# Nanobody side-chain swaps against Ambispora 12738_t:CDS:1

The target was 12738_t:CDS:1 from Ambispora, possibly a single domain of it.

Target sequence: MSDKTYNVLYKPDTPSSVIDKHEADFKAQGAKVVRNKLYKGLMVTMPEANFTVFSAQKDPHIDTIEADGEVKTQ

Starting nanobody, numbered sequentially along the chain: QVQLQESGGGLVQAGGSLRLSCAVSGITISDYIMYWYRQAPGKQRELVAIIIRDGSPFYADSAKGRFTISRDNTKNTVYLQMDNLKPEDTAVYYCNAEDDDDSYWGQGTQVTVSS

Predicted starting complex, target first:
Amino acid sequence: MSDKTYNVLYKPDTPSSVIDKHEADFKAQGAKVVRNKLYKGLMVTMPEANFTVFSAQKDPHIDTIEADGEVKTQ
Amino acid sequence: QVQLQESGGGLVQAGGSLRLSCAVSGITISDYIMYWYRQAPGKQRELVAIIIRDGSPFYADSAKGRFTISRDNTKNTVYLQMDNLKPEDTAVYYCNAEDDDDSYWGQGTQVTVSS
């Protein structure tokens, strides 16, 4: 019941092989993953505890991670 | 037209091995991320293995150490080597090809593991 959606945004020069690898690793853990077609990014839905392991690795190709449900307008 | 055709399933005793094949036509498999999924009766379909475009493999926990995904780009075919099979591996196995735009599925091959 703790699944959350994260938007993982990559630096513009990130090789597609890095993104492929992250996508496959998330999917192998059981996450729902959607690849962003406009920017280099992955939208990942998985348990918060599991995503924390990934985010703690601080992959240098990642620009920004945003959690779903953030209020951005107004 | 794109076709994915699984084969190699069957009945096997626990502890045995099978190799599944997914013969692909209409696309070049190295341009796609290739997947194996399985679905047992009354259960949701679950991921088994992935081979990404550069050939690197990834596995669900249930498959790690027992199953090996591979491909032969000259035959345009993806394989799943399944070793040390257990009754819990009984399912219909499907291959799937995805890129940014398209997703293609085979019709599946039955694997039955008896005790």
């Amino acid at each position: 019941m703790s699944d959350k959606t994260y938007n993982v945004l990559y630096k513009p020069d990130t090789p597609s092989s890095v993104i492929d690898k992250h996508e496959a690793d998330f999917k192998a853990q059981g996450a729902k993953v959607v690849r962003n077609k406009l920017y280099k990014g992955l939208m990942v839905t998985m348990p918060e505890a599991n995503f924390t392991v990934f985010s703690a690795q601080k992959d240098p190709h990642i620009d920004t991670i945003e959690a779903d449900g953030e209020v951005k307008t107004q | 037209q794109v076709q994915l055709q699984e084969s190699g399933g069957g009945l096997v005793q626990a502890g045995g091995s099978l190799r599944l094949s997914c013969a692909v036509s209409g696309i070049t498999i190295s341009d796609y991320i290739m997947y194996w999924y399985r679905q047992a009766p009354g259960k949701q379909r679950e991921l088994v293995a992935i081979i990404i475009r550069d050939g690197s493999p990834f596995y669900a926990d249930s498959a790690k150490g027992r199953f090996t995904i591979s491909r032969d780009n000259t035959k345009n075919t993806v394989y799943l080597q399944m070793d040390n099979l257990k009754p819990e591996d009984t399912a219909v196995y499907y291959c799937n090809a995805e890129d940014d735009d398209d997703s293609y599925w085979g019709q599946g091959t039955q694997v039955t593991v008896s005790s």

All structures and binding effects here are a prediction model's estimates, and none was measured.

## CDR1 and CDR2

The first step, I50S in the binder's CDR2, lowered predicted affinity sharply. I50 had rested against A24 on a target helix, whereas the serine variant could not be placed reliably. A small polar side chain probably covered the alanine's methyl group poorly. The starting design remained the parent, the best design so far and the basis for the next swap.

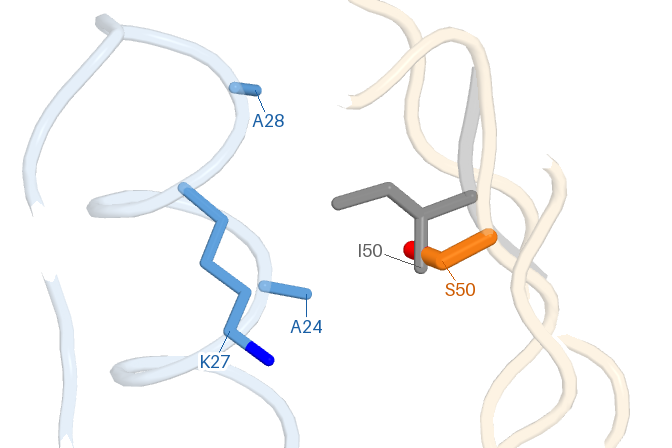
I50S near target A24, K27 and A28, with the old side chain in gray, the new one in orange and target residues in blue. Each close-up shows one of several predicted models, with close polar atoms joined by dashes; the text goes by what most predictions agree on, which may be fewer bonds.

With I33F+I50L, predicted affinity rose, and this variant became the parent. In CDR1, I33 had only grazed target D20, E23 and R35, while F33 lay against D20 and E23. L50 kept the contact with target A24. The broad ring may have covered the helix better, although the two swaps' contributions could not be separated.

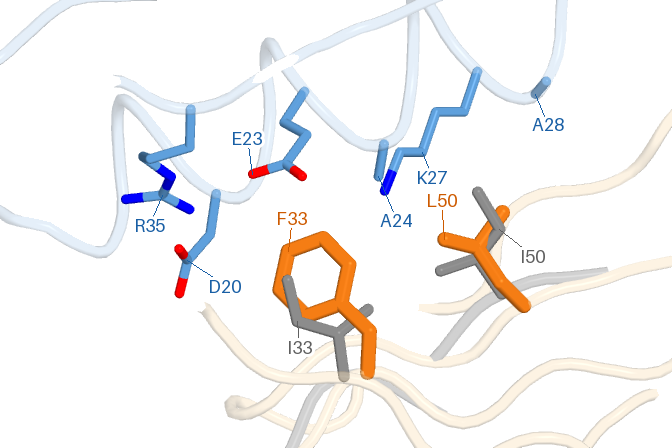
I33F+I50L with target D20, E23, A24, K27, A28 and R35.

L50G+R53P brought a large fall in predicted affinity and was discarded. The model found no dependable binding arrangement. Glycine removed the side chain covering target A24, and proline removed a salt bridge to target D20 while constraining the CDR2 backbone. Either could have outweighed any relief from no longer having R53 near the like-charged target R35.

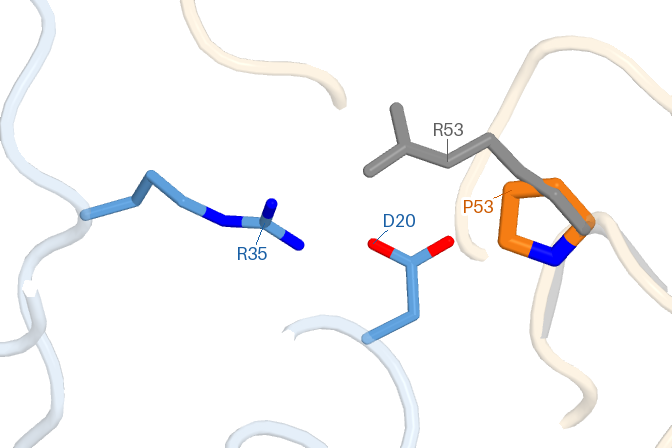
R53P overlaid on the parent's pose, with target D20 and R35.

Predicted affinity also fell steeply with Y59I, leaving the parent unchanged. Y59 in CDR2 had only brushed target A28, yet the variant's placement became uncertain. So marginal a contact did not explain the loss; the tyrosine may have supported the binder's own structure.

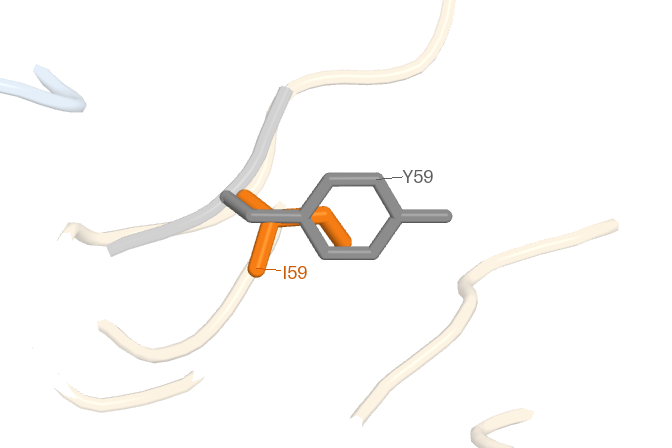
Y59I, with no target residue close enough to be drawn.

F33L cut predicted affinity heavily and was not kept. The ring's contacts with target D20 and E23 gave way to a poorly defined complex. Leucine preserved hydrophobicity, which suggested that the ring's size and flat shape also mattered.

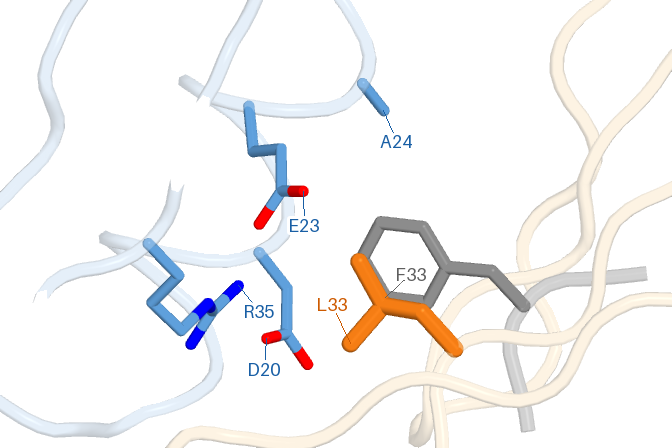
F33L with target D20, E23, A24 and R35.

For I52R+S56T, both in CDR2, predicted affinity dropped far below the parent's, and the pair was rejected. I52 had nestled against target D20 and K21, and S56 had just reached K21, but no trustworthy pose emerged for the variant. Arginine may have been too long or too positive beside the lysine, though threonine's share was unknown.

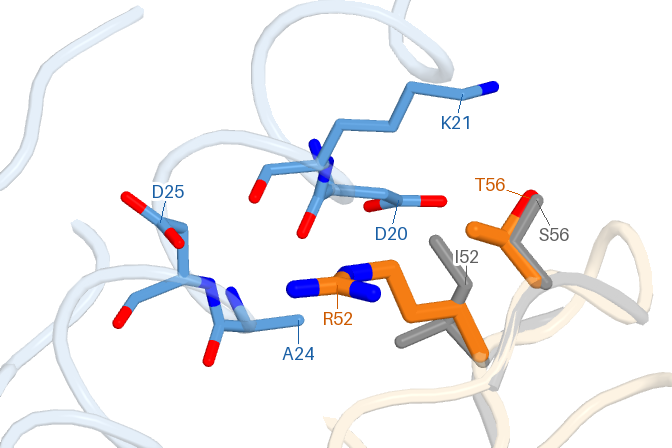
I52R+S56T overlaid on the parent's pose, with target D20, K21, A24 and D25.

The single swap I52Y likewise produced a steep fall in predicted affinity, so isoleucine stayed. With tyrosine, the binder had no well-defined position on the target. The space beside target D20 and K21 apparently suited a compact, branched side chain better than a large ring.

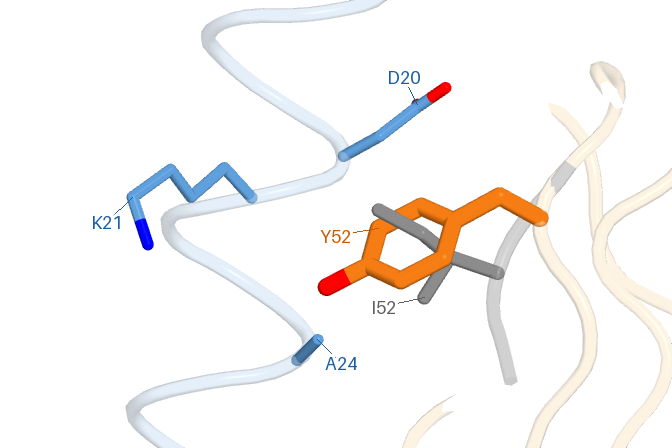
I52Y with target D20, K21 and A24.

## CDR3 and the target loop

D101S raised predicted affinity and was carried forward. D101 in CDR3 had formed a salt bridge with K37 in a target loop, which the serine scarcely reached. The contacts alone did not account for the gain. An exposed salt bridge can contribute little, and removing one acid from the binder's E98-to-D102 acidic stretch may have eased repulsion within CDR3.

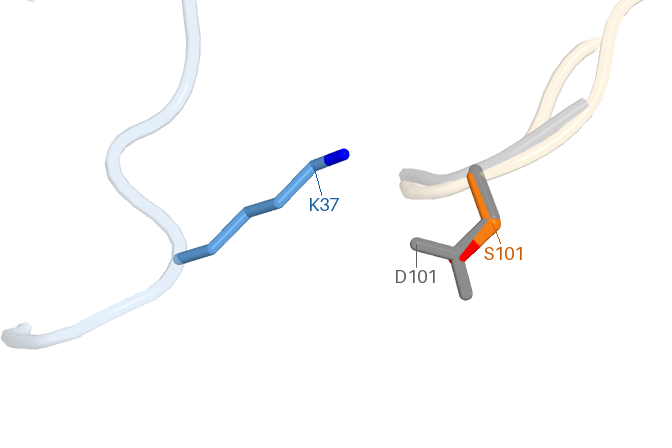
D101S beside target K37.

With S101E, predicted affinity fell, and serine was retained. Glutamate turned the faint contact with target K37 back into a salt bridge. Both acids had therefore paired with the lysine and both had fared worse than serine, suggesting that negative charge here cost more than the pairing returned.

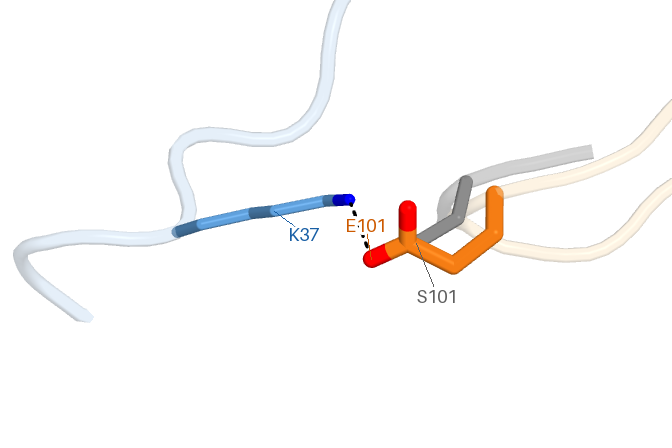
S101E beside target K37.

## Aromatic positions and their neighbors

F58L reduced predicted affinity greatly and was dropped. F58 in CDR2 had spanned target K21, A24 and D25, about one turn of helix, whereas the leucine variant had no convincing docked position. The smaller side chain probably could not cover the same surface.

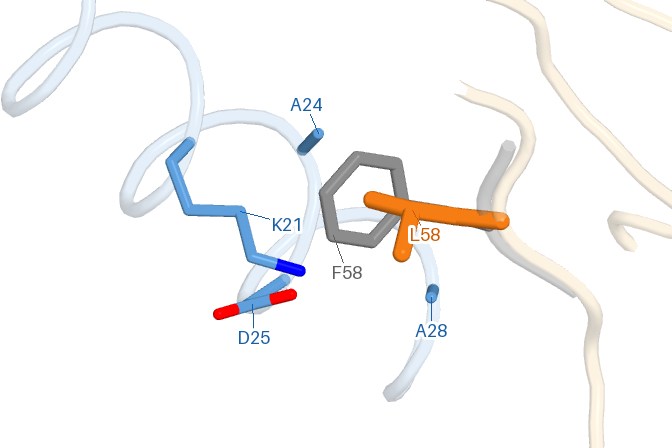
F58L with target K21, A24, D25 and A28.

A large fall in predicted affinity followed F33Y+D100R, and the parent stood. F33 had contacted target D20 and E23, and the backbone of D100 had hydrogen-bonded to target K37; the variant's contacts were too uncertain to interpret. The added hydroxyl, or the new positive charge near target R35 and K37, could have been responsible.

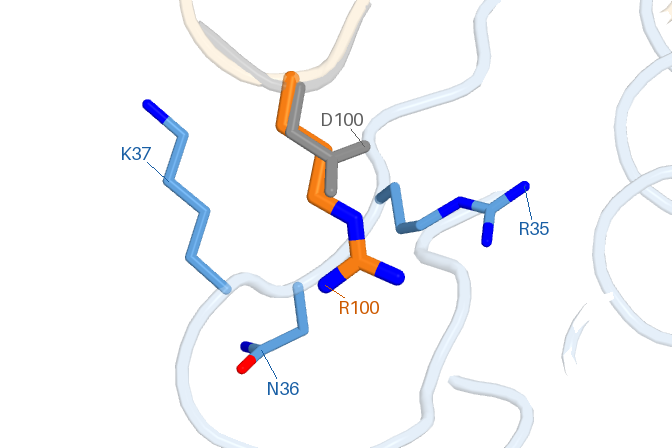
D100R overlaid on the parent's pose, with target R35, N36 and K37.

Y35D+I52K also sent predicted affinity sharply down and was set aside. Y35 in CDR1 had leaned on target K27 and hydrogen-bonded to it, while I52 had contacted target D20 and K21. Although the new charges might have paired with K27 and D20, the model settled on no credible complex. Burying charged groups may have been too costly, but neither swap was isolated.

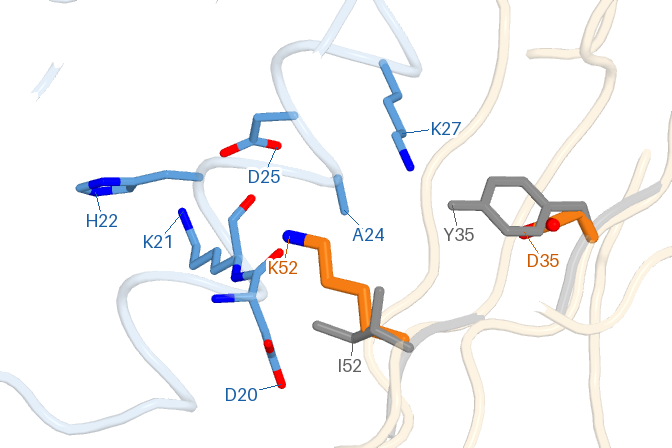
Y35D+I52K overlaid on the parent's pose, with target D20, K21, H22, A24, D25 and K27.

Predicted affinity was much lower with I52L+R53F, which was not adopted. The variant's binding mode was unresolved. Leucine altered the branching of the side chain against target D20 and K21, and phenylalanine could not replace the salt bridge from R53 to D20. Shape, charge or both may have mattered.

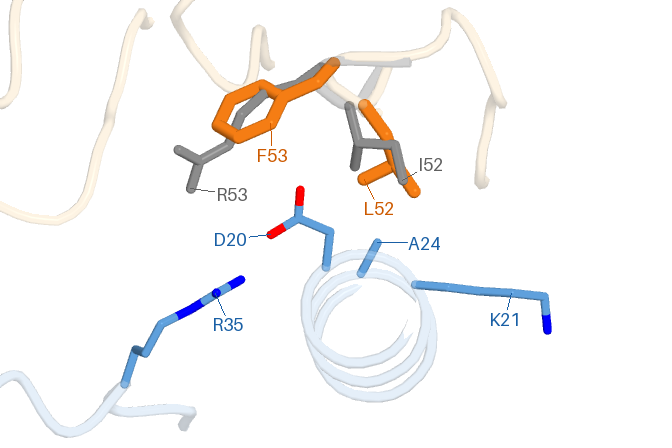
I52L+R53F overlaid on the parent's pose, with target D20, K21, A24 and R35.

Y35Q+F58I lowered predicted affinity, so the parent was again kept. Q35 preserved the hydrogen bond to target K27 but lost the ring's packing against it. I58 reached only target A24, giving up K21 and D25. Elsewhere, binder E98 came near the like-charged target E23, and D100 lost its backbone hydrogen bond to target K37. Thinner coverage of the helix was a plausible cause, though it could not be assigned to one swap.

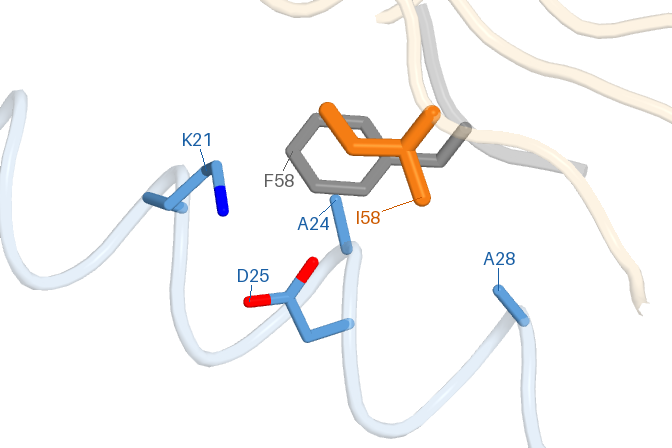
F58I with target K21, A24, D25 and A28.

Y35G increased predicted affinity and became the new parent. Glycine gave up both the hydrogen bond and the packing with target K27 and made no lasting contact itself. However, binder F33 now also reached target A24, L50 reached K27, and D100 exchanged its backbone hydrogen bond to K37 for a salt bridge with R35. Removing the side chain entirely may have let its neighbors settle more closely onto the target.

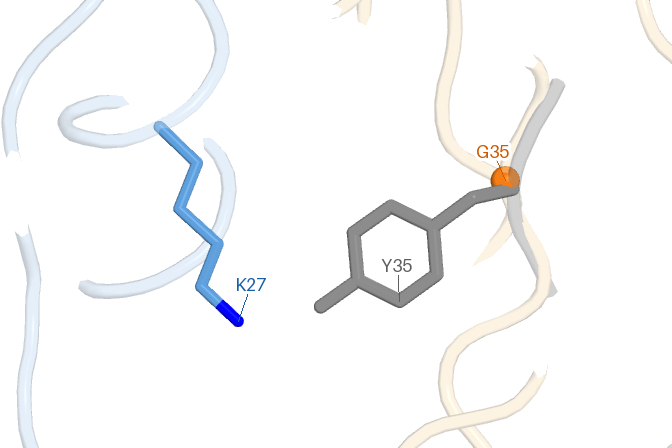
Y35G beside target K27.

## Around target R35 and D20

D100N caused a steep decline in predicted affinity and was rejected. D100 had paired with R35 on a target strand, and the asparagine variant could not be positioned with any certainty. Because the two side chains are similar in size, the lost negative charge was the likely cause.

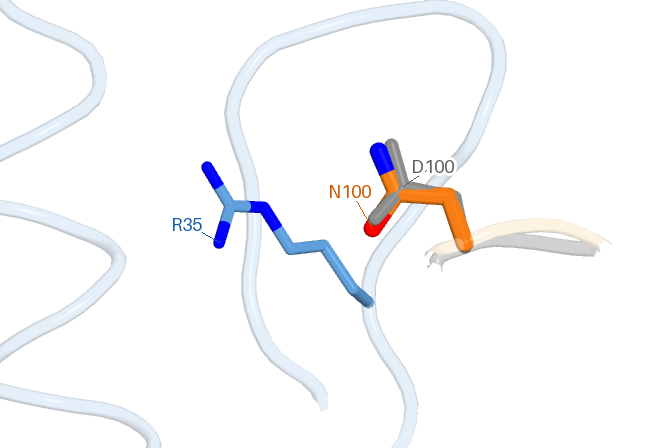
D100N overlaid on the parent's pose, with target R35.

On its own, F33Y made predicted affinity fall substantially, and phenylalanine remained. Y33 gained hydrogen bonds to target D20, E23 and R35 and still lay against D20 and E23. It no longer contacted target A24, however, and the salt bridge between binder D100 and target R35 disappeared. The hydroxyl may have competed for R35 and shifted the ring, trading better interactions for new hydrogen bonds.

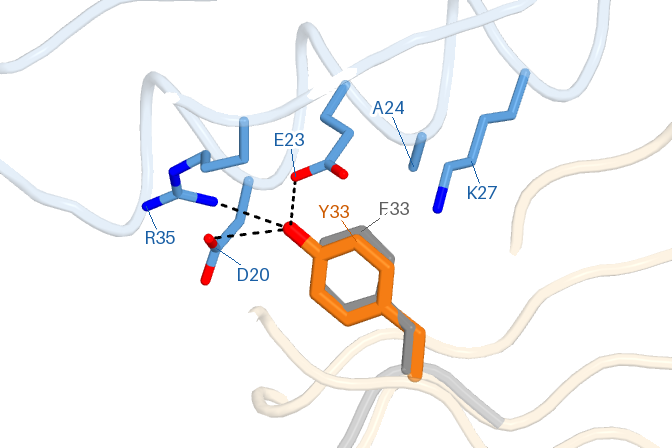
F33Y with target D20, E23, A24, K27 and R35.

With I52P, predicted affinity dropped markedly, and the swap was abandoned. The fit against target D20 and K21 was replaced by an unreliable pose. Proline has a shorter reach and lacks a backbone NH, so it may have both left a gap and distorted CDR2.

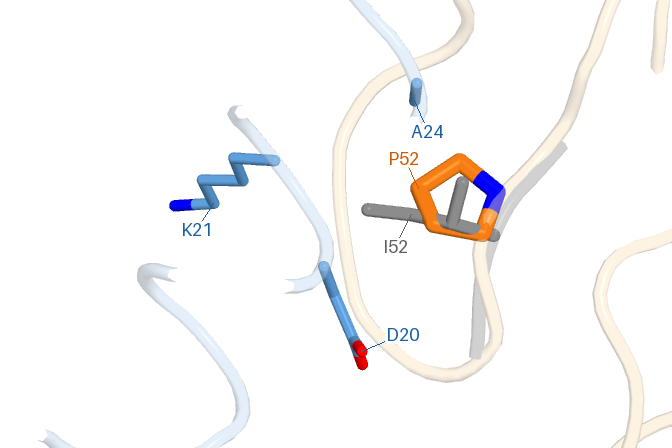
I52P overlaid on the parent's pose, with target D20, K21 and A24.

I52F, too, left predicted affinity far below that of the parent, which was retained. No clear binding geometry replaced the isoleucine's contacts with target D20 and K21. Since rings with and without a hydroxyl had both fared badly, the site appeared to demand a particular shape as well as hydrophobicity.

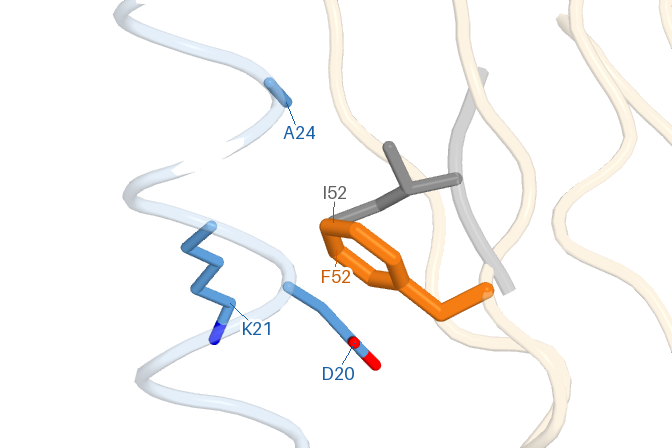
I52F with target D20, K21 and A24.

## The whole interface

The best design carried I33F+Y35G+I50L+D101S. Its predicted affinity was far above that of the starting nanobody, and its interface was modelled with confidence.

Best design: QVQLQESGGGLVQAGGSLRLSCAVSGITISDYFMGWYRQAPGKQRELVALIIRDGSPFYADSAKGRFTISRDNTKNTVYLQMDNLKPEDTAVYYCNAEDDSDSYWGQGTQVTVSS

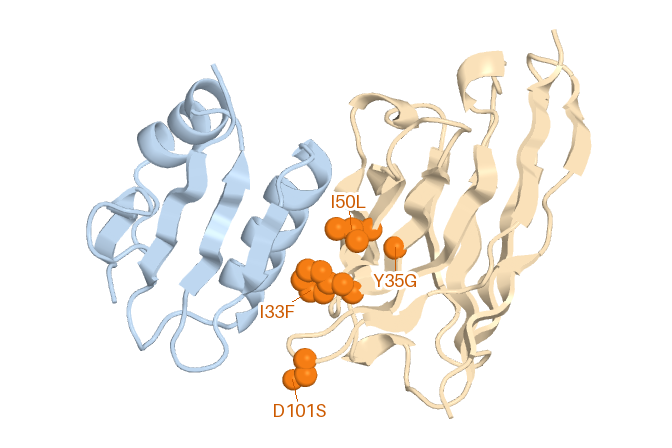
The whole final complex, with the target in pale blue, the binder in pale orange and side chains that differ from the start as orange spheres.

The predictions favored close nonpolar coverage of the target helix from D20 to A28. That meant a phenylalanine at binder position 33 against D20, E23 and A24, a leucine at 50 against A24 and K27, an isoleucine at 52 against D20 and K21, and a phenylalanine at 58 across K21, A24 and D25. Framework L47, never varied, covered target K27 and A28. Glycine was favored at 35, apparently because it left room for its neighbors.

Salt bridges accompanied this packing: binder R53 to target D20, D54 to K21, E98 to K27 and D100 to R35. Only the acid at 100 was tested alone, and the predictions strongly favored keeping it. At 101, they preferred a small neutral residue to an acid paired with target K37.

The predictions argued against serine at binder position 50, leucine at 33 or 58, tyrosine at 33, an aromatic ring or proline at 52, and isoleucine in place of Y59. Overall, they favored a close fit along the helix over extra hydrogen bonds or charge pairs.